A methionine on one of the target's helices offered the binder a flexible, greasy side chain to rest against. The target was a putative glycoside hydrolase from Diatrypaceae, possibly a single domain of it, and the binder was a helical minibinder of 92 residues. All structures and effects on binding here were a model's predictions, and none was measured.

Target sequence: MAIFKSILLAISAATLAASSPVGNYNINDKTAHVARAGPILYSGPWQSFPGADTWLSYDQLFETNRPFMAMTGSTAGDIEKIDVAVRAISASVGVPANVLLSIIMQESHGNVGAPVTSSPEGIPTGGLMQCYGCPGYEGQYNLSQDQINGMIQGGAEHYKGNMANWGNSGDPSTIYPALREYNSGNVNADNLSDGRGATPEYVSDVSQRLGGWAD

Starting binder, the first baseline: MPRFRSRREAFEYLRRNARDIALIVRRGIDNLDEVEEELLRRLPGLSPEDEEEYRELFEALRRIRRERDLSDNEFRIVVMAAFAEGLERLRR

The two are predicted to dock like this:
């Protein structure tokens, strides 16, 4: 079994196709490009973080993140269902799709089988958005569209509620404080890298994911 | 260390370890030599042929980085796309 030969073949094709796209990843094609190196640790109020002019479209971000989702163990079918779910839930709930995808990547890297933590009362914290009361399917793959939708819906609704607390716009003045609130439950607006007992770098990292940083 | 006994066994190993492999590759963009050795330590039981293919993989990564003058993030994206494609081909 030549485990590395398949990977080497893909990389060798990338090298030989210097005048052609590498598996749909063309460095000169803005659909997969990154605006800036990352991650850098930004701090301060929302104005100190990358501006909306650095953000990529949803389509650009989805293609940038696709291989990272695949490396978690999510199947091609699961990943296509994430795309369907994010577009539909973005439209119905009113969260920008690029933001919703960036939260999913931050919380689970698109791993449909991400770990689930349950409270003593049996209330799960799990799924693609790692939200409280949200279903998860730890170690399971090839999920249904309904299962994947269910892992995103509750988190999207929670985040939309956070956006409403911060002006309910699609720009950084809402999006970044709402990210802080999603992660930590409360917000020091003077420094969005004040984690409040949660993840200090959350807003900094997600703001750079919107610009095309991926892991 | 024994080689995999079946294609299914090899696929399950890669799936279980794909996150660790991806994490090591992501960390090592500035030091591919360290990444190459760290990953090799985590892949027990490679045959000489498999180890040679592994070494060729890292030489190809160095070549792509050098020839395309990629930023760290651009290189990370190219590498992860190649790994994801290679793993997908193994699932068939």
């Amino acid at each position: 079994m030549a485990i590395f030969k398949s990977i080497l073949l893909a990389i060798s094709a990338a090298t030989l196709a210097a005048s052609s796209p590498v598996g749909n990843y063309n460095i000169n094609d803005k659909t997969a490009h990154v605006a800036r190196a990352g991650p850098i640790l930004y701090s301060g109020p929302w104005q100190s973080f990358p501006g909306a002019d650095t953000w990529l479209s949803y389509d650009q971000l989805f293609e940038t993140n696709r291989p990272f989702m695949a490396m978690t163990g999510s199947t091609a079918g699961d990943i296509e269902k994430i795309d369907v779910a994010v577009r539909a839930i973005s439209a119905s709930v009113g969260v920008p799709a690029n933001v919703l995808l960036s939260i999913i990547m931050q919380e689970s890297h698109g791993n449909v089988g991400a770990p689930v933590t349950s409270s003593p009362e049996g209330i799960p914290t799990g799924g693609l958005m790692q939200c409280y009361g949200c279903p998860g399917y730890e170690g399971q793959y090839n999920l249904s569209q309904d299962q994947i939708n269910g892992m995103i819906q509750g988190g999207a609704e929670h985040y939309k509620g956070n956006m409403a607390n911060w002006g309910n716009s699609g720009d950084p003045s809402t999006i970044y404080p709402a990210l802080r609130e999603y992660n930590s439950g409360n917000v020091n607006a003077d420094n969005l890298s004040d984690g409040r007992g949660a993840t200090p770098e959350y807003v900094s990292d997600v703001s750079q994911r919107l610009g095309g940083w991926a892991d | 260390m024994p080689r995999f006994r079946s294609r299914r066994e090899a696929f399950e190993y890669l799936r279980r370890n794909a996150r660790d492999i991806a994490l090591i590759v992501r960390r090592g963009i500035d030091n591919l030599d360290e990444v190459e050795e760290e990953l090799l330590r985590r892949l027990p039981g490679l045959s000489p042929e498999d180890e040679e293919e592994y070494r060729e993989l890292f030489e190809a990564l160095r070549r792509i980085r050098r020839e395309r003058d990629l930023s760290d993030n651009e290189f990370r994206i190219v590498v992860m796309a190649a790994f994801a494609e290679g793993l997908e081909r193994l699932r068939r």

Trial 1 was Arg26→Phe, in the binder's first helix, where the arginine lay against the target's Asp215. It underperformed in silico. The model could not place the variant with confidence, perhaps because an uncharged ring is a poor partner for a carboxylate.

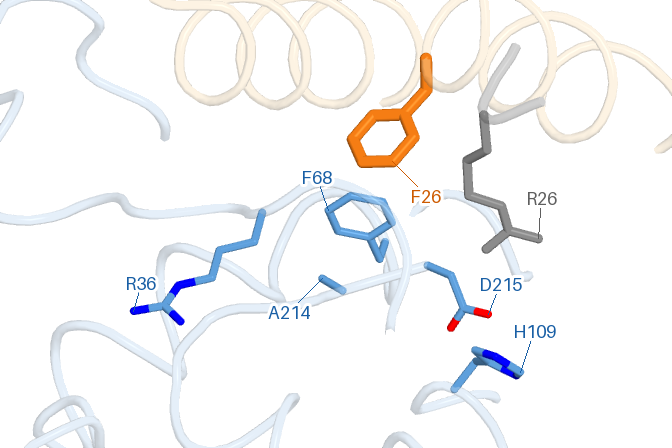
Arg26→Phe near the target's His109 and Asp215, with the old side chain gray, the new one orange and target residues blue. Throughout, dashed lines are the polar contacts of just the one model drawn; the discussion ignores those that don't recur across predictions.

Trial 2 combined Arg15→Phe + Ala84→Leu + Gly86→Ala. Ala84, in the fourth helix, rested on the target's Pro67 and Met71, while Arg15 only grazed the target's Gly73 and Tyr141, and Gly86 its Ser6, Ile7 and Ala10. The combination underperformed in silico, with no reliable pose. Enlarging two small residues may have crowded the interface, though the mutations could not be separated.

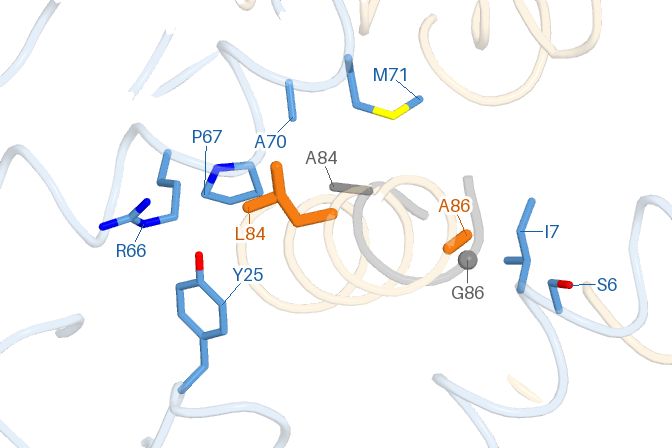
Ala84→Leu + Gly86→Ala, overlaid on the baseline pose, near the target's Ser6, Ile7, Pro67 and Met71.

Trial 3, Phe83→Trp, enlarged a fourth-helix ring that touched the target's Ile7 and Met71. In silico, the tryptophan underperformed. Its placement was uncertain, and the indole may have been too broad for that space.

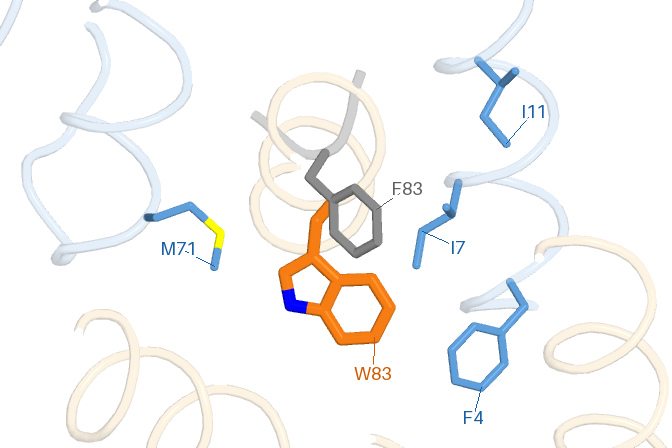
Phe83→Trp among the target's Phe4, Ile7, Ile11 and Met71.

Trial 4 joined Ala18→His + Glu53→Asn + Arg91→Ala. Ala18 touched the target's Met71, Glu53 hydrogen-bonded to the backbone of its Lys5, and Arg91 lay on its Thr75. This variant underperformed in silico and yielded no trustworthy complex. Shortening Glu53 could have broken the hydrogen bond, but the other mutations were also suspects.

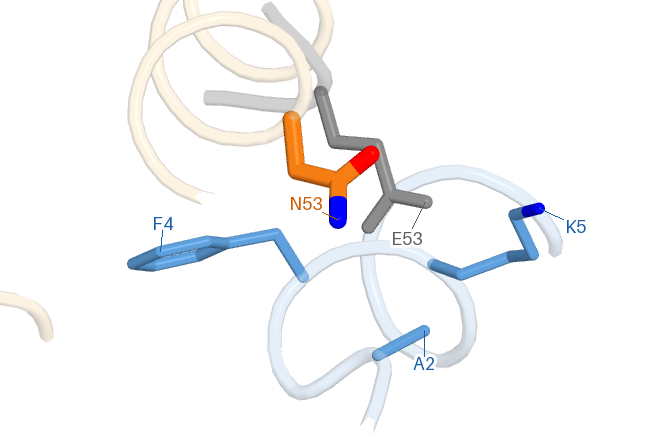
Glu53→Asn, overlaid on the baseline pose, beside the target's Ala2, Phe4 and Lys5.

Trial 5 was Ala18→Phe + Phe83→Met + Gly86→Lys. The first two residues both met the target's Met71, and Gly86 skimmed its N-terminal helix. The set underperformed in silico, and its binding mode stayed unresolved. As in earlier trials, extra bulk at 18 or 86 may have held the surfaces apart, although neither position was tested alone.

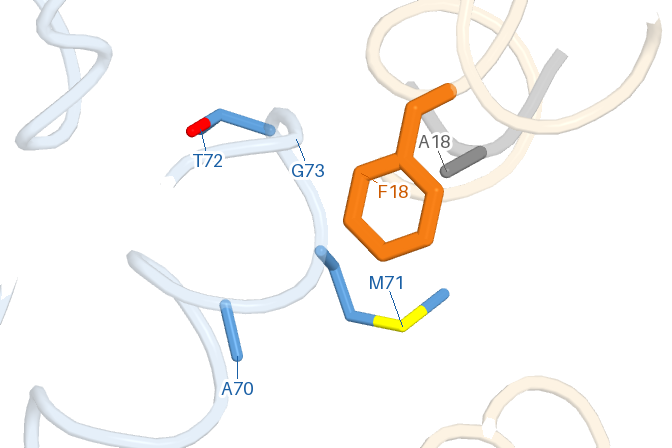
Ala18→Phe, overlaid on the baseline pose, by the target's Ala70, Met71 and Thr72.

Trial 6, Asn73→Ser, shortened a fourth-helix residue that hydrogen-bonded to the backbone of the target's Gly212. Serine underperformed asparagine in silico. No dependable pose emerged, possibly because a short hydroxyl could not reproduce the amide's reach and geometry.

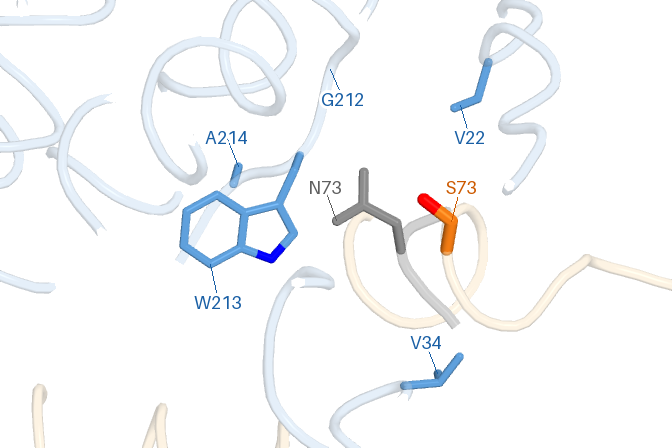
Asn73→Ser near the target's Gly212, Trp213 and Ala214.

Trial 7 combined Leu14→Phe + Glu51→Arg + Tyr54→Leu. Leu14, in the first helix, touched the target's Ile3. In the third helix, Tyr54 touched the target's Phe4 and Glu51 had no lasting partner. The variant outperformed the baseline in silico and replaced it.

The new Phe14 spanned the target's Ile3, Ile7 and Met71, Leu54 kept the old contact, and Arg51 stayed clear. Elsewhere, the binder's Asn73 gained a hydrogen bond to the target's Ala214 backbone, while Arg19 lost its bond to the target's His109 and Leu43 left the target's Phe4. Bridging hydrophobic patches with a ring was a plausible benefit, but was not isolated.

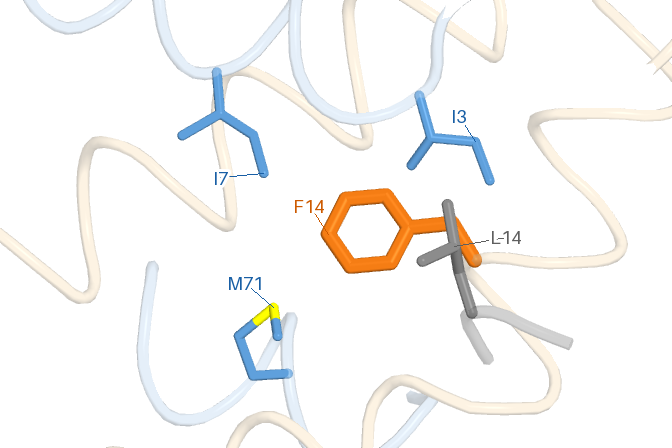
Leu14→Phe with the target's Ile3, Ile7 and Met71.

Trial 8 was Arg76→His, at a fourth-helix residue lying against the target's Phe68 and Asp215. It underperformed by a wide margin in silico, leaving the pose in doubt. Histidine, shorter and mostly neutral, probably could not serve both an aromatic ring and an acid as arginine can.

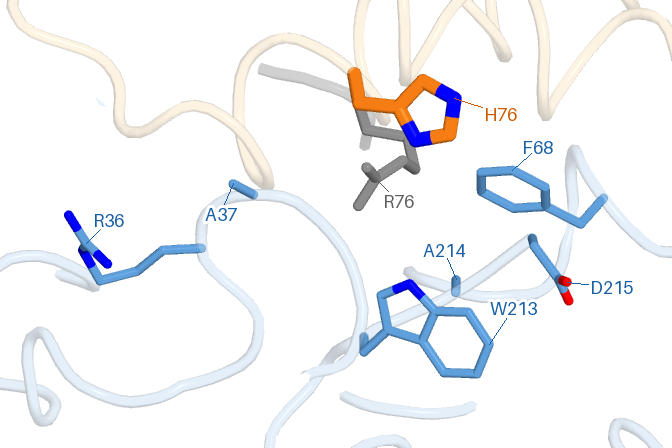
Arg76→His near the target's Phe68, Ala214 and Asp215.

Trial 9 joined Phe4→Leu + Glu53→Tyr + Asn73→Lys. The binder's Phe4 shared a backbone hydrogen bond with the target's Met1 and touched its Ile3, and Glu53 lay along the target's Ala2, Phe4 and Lys5. Asn73 bonded to the target's Gly212 and Ala214 backbone and touched its Trp213. In silico the variant underperformed severely and could not be placed reliably. Losing the amide again was a likely contributor, though not a proven one.

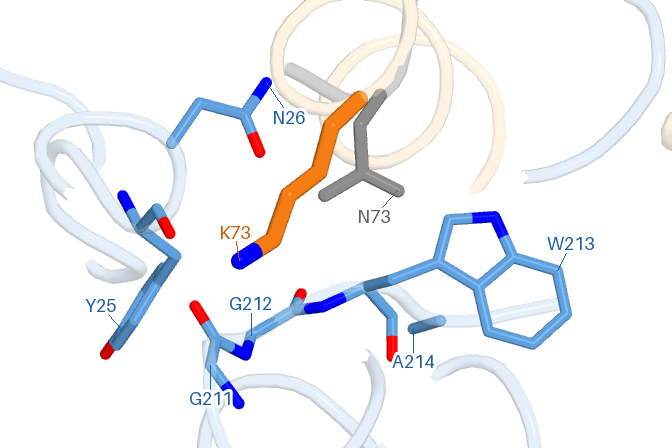
Asn73→Lys, overlaid on the baseline pose, near the target's Gly212, Trp213 and Ala214.

Trial 10 was Leu61→Glu + Ile77→Leu + Leu87→Met. Leu61 touched the target's Ile11, Ile77 sat on its Thr64 and Phe68, and Leu87 had no persistent contact. Together they greatly underperformed in silico, with no credible pose. A charge against the hydrophobic Ile11 seemed the likeliest cost, but reshaping position 77 may also have mattered.

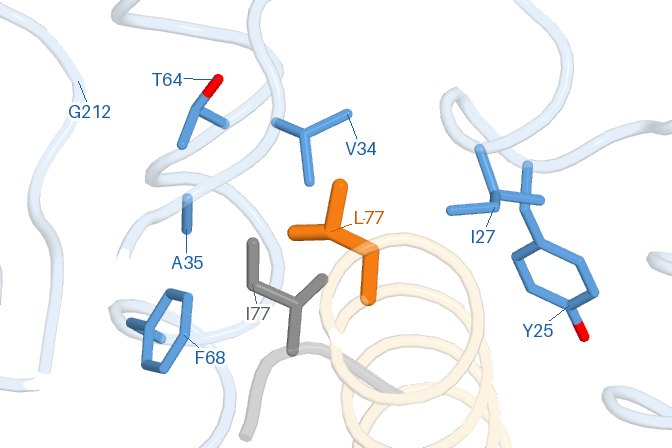
Ile77→Leu among the target's Val34, Thr64 and Phe68.

Trial 11, Arg19→Leu, changed a first-helix residue that by then only brushed the target's Met71. Leucine outperformed arginine in silico and entered the baseline. It lay against the target's Thr72, and its backbone hydrogen-bonded to that of Met71. Since any residue has a backbone, the compact, uncharged side chain presumably helped by letting the helix settle closer.

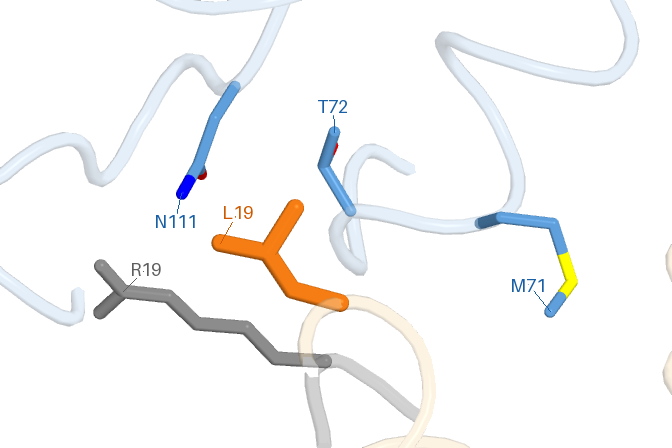
Arg19→Leu beside the target's Met71 and Thr72.

Trial 12 combined Phe14→Leu + Ile21→Phe + Glu74→Leu. Phe14 spanned the target's Ile3, Ile7 and Met71, Ile21 grazed that methionine, and Glu74 formed a salt bridge with the target's Arg36. The result underperformed heavily in silico.

Leu14 reached only the target's Ile3, and neither Phe21 nor Leu74 held a contact. The binder's Asp50 picked up the target's Phe4, but Arg26 lost its hydrogen bond to the target's His109, and Arg76 left the target's Phe68 and Asp215. Losing the ring and the salt bridge together may have loosened the wider interface.

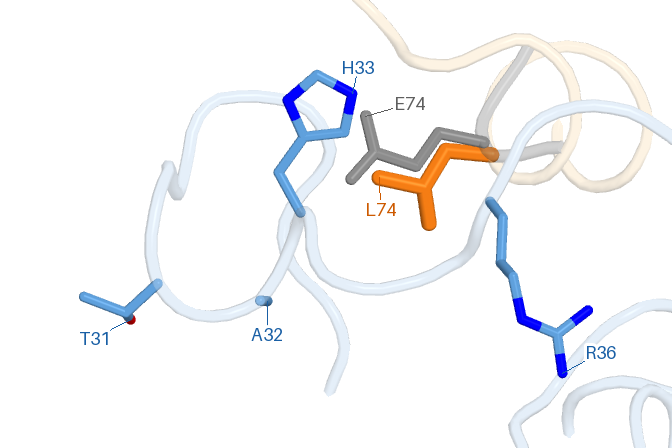
Glu74→Leu near the target's Thr31 and Arg36.

Trial 13, Arg89→Glu, reversed a charge near the binder's C-terminus, where the arginine rested on the target's Leu9. It underperformed sharply in silico. The glutamate only skimmed the target's Ser6, while Phe14 lost the target's Met71 and Arg26 lost its His109. Those distant losses suggested that the binder had shifted in this background.

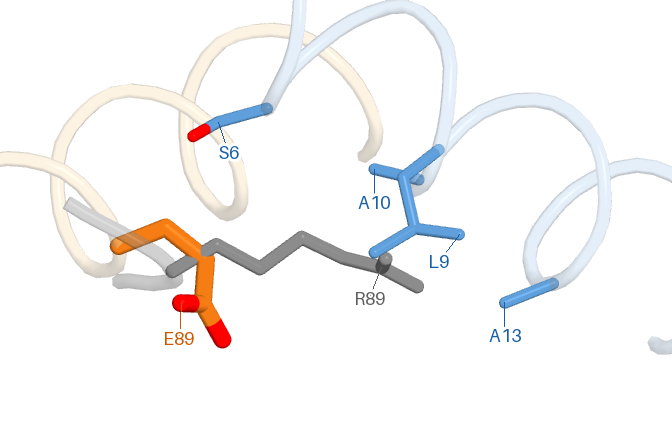
Arg89→Glu near the target's Ser6, Leu9 and Ala10.

Trial 14 was Phe75→Met, at a fourth-helix position with no regular target contact. The methionine outperformed in silico and was carried forward. It stayed off the target too, so the contacts offered no explanation, though packing within the binder may have changed.

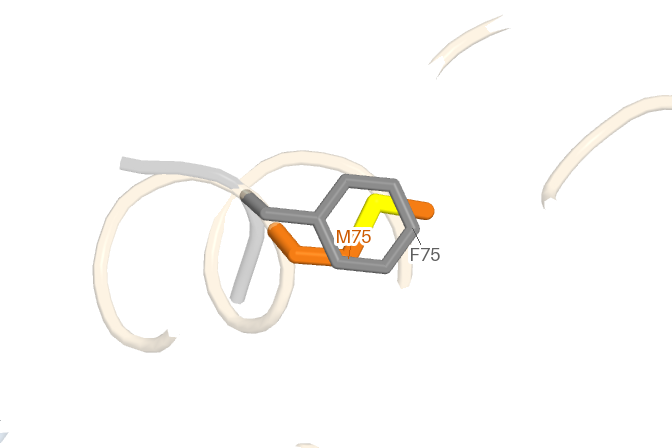
Phe75→Met, with no target residue close enough to be drawn.

Trial 15 paired Glu34→Arg + Arg89→Glu. Glu34, in the second helix, had no stable target partner, and Arg89 touched the target's Leu9 and Ala10. The pair outperformed in silico and became the baseline.

Arg34 made no lasting contact, and Glu89 again only skimmed the target's Ser6, so the contacts did not explain the gain. Unlike trial 13, this variant carried Met75 and Arg34, and the opposing charge swaps preserved the net charge. The effect of Glu89 apparently depended on its background.

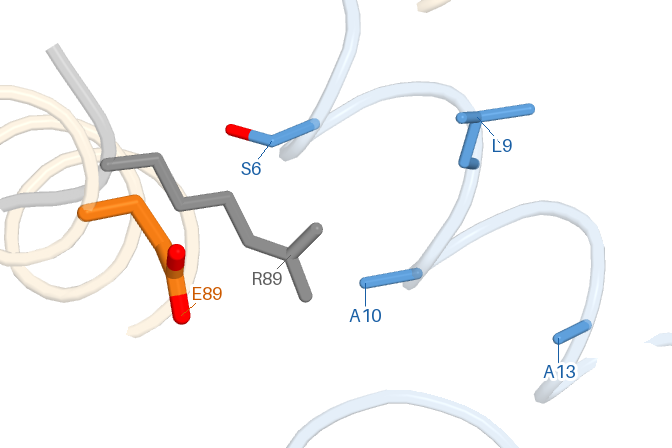
Arg89→Glu beside the target's Ser6, Leu9, Ala10 and Ala13.

That design was the best overall. It far outperformed the start in silico, with a confidently predicted interface, and carried Leu14→Phe + Arg19→Leu + Glu34→Arg + Glu51→Arg + Tyr54→Leu + Phe75→Met + Arg89→Glu.

Final binder: MPRFRSRREAFEYFRRNALDIALIVRRGIDNLDRVEEELLRRLPGLSPEDREELRELFEALRRIRRERDLSDNEMRIVVMAAFAEGLEELRR

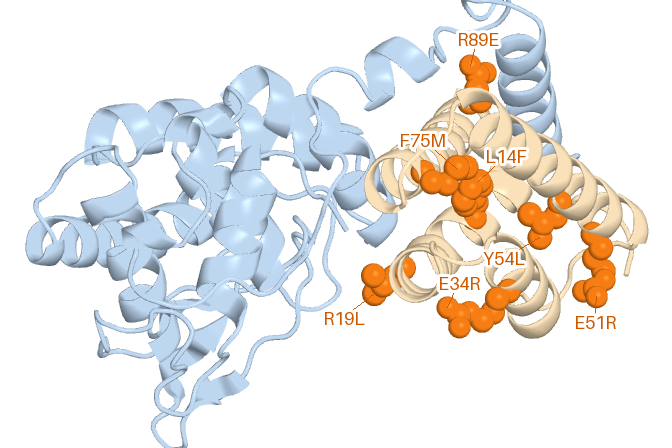
The final complex, with the target pale blue, the binder pale orange and side chains that differ from the start as orange spheres.

The predictions favored a hydrophobic cover over the target's Met71 and N-terminal segment. On the binder, that meant phenylalanine at 14 and 83 and leucine at 19 around the methionine, with small residues at 18 and 84. Leucines at 54, 57 and 61 covered the target's Phe4, Ile7, Leu8 and Ile11, and Ile77 and Met80 covered its Phe68.

Beside this patch, the predictions favored specific polar partners: Asn73 for the target's Gly212 and Ala214 backbone, Arg26 for its His109 and Asp215, Arg76 for its Phe68 and Asp215, and Glu74 and Glu85 for its Arg36 and Lys30.

The clearest changes to avoid, each tested alone, were Arg26→Phe, Asn73→Ser, Arg76→His and Phe83→Trp. Bulk at 18, 84 or 86, a charge at 61 and loss of the acid at 74 were disfavored only in combinations. Glutamate at 89 was favored only alongside Arg34 and Met75, positions that never held a steady contact with the target.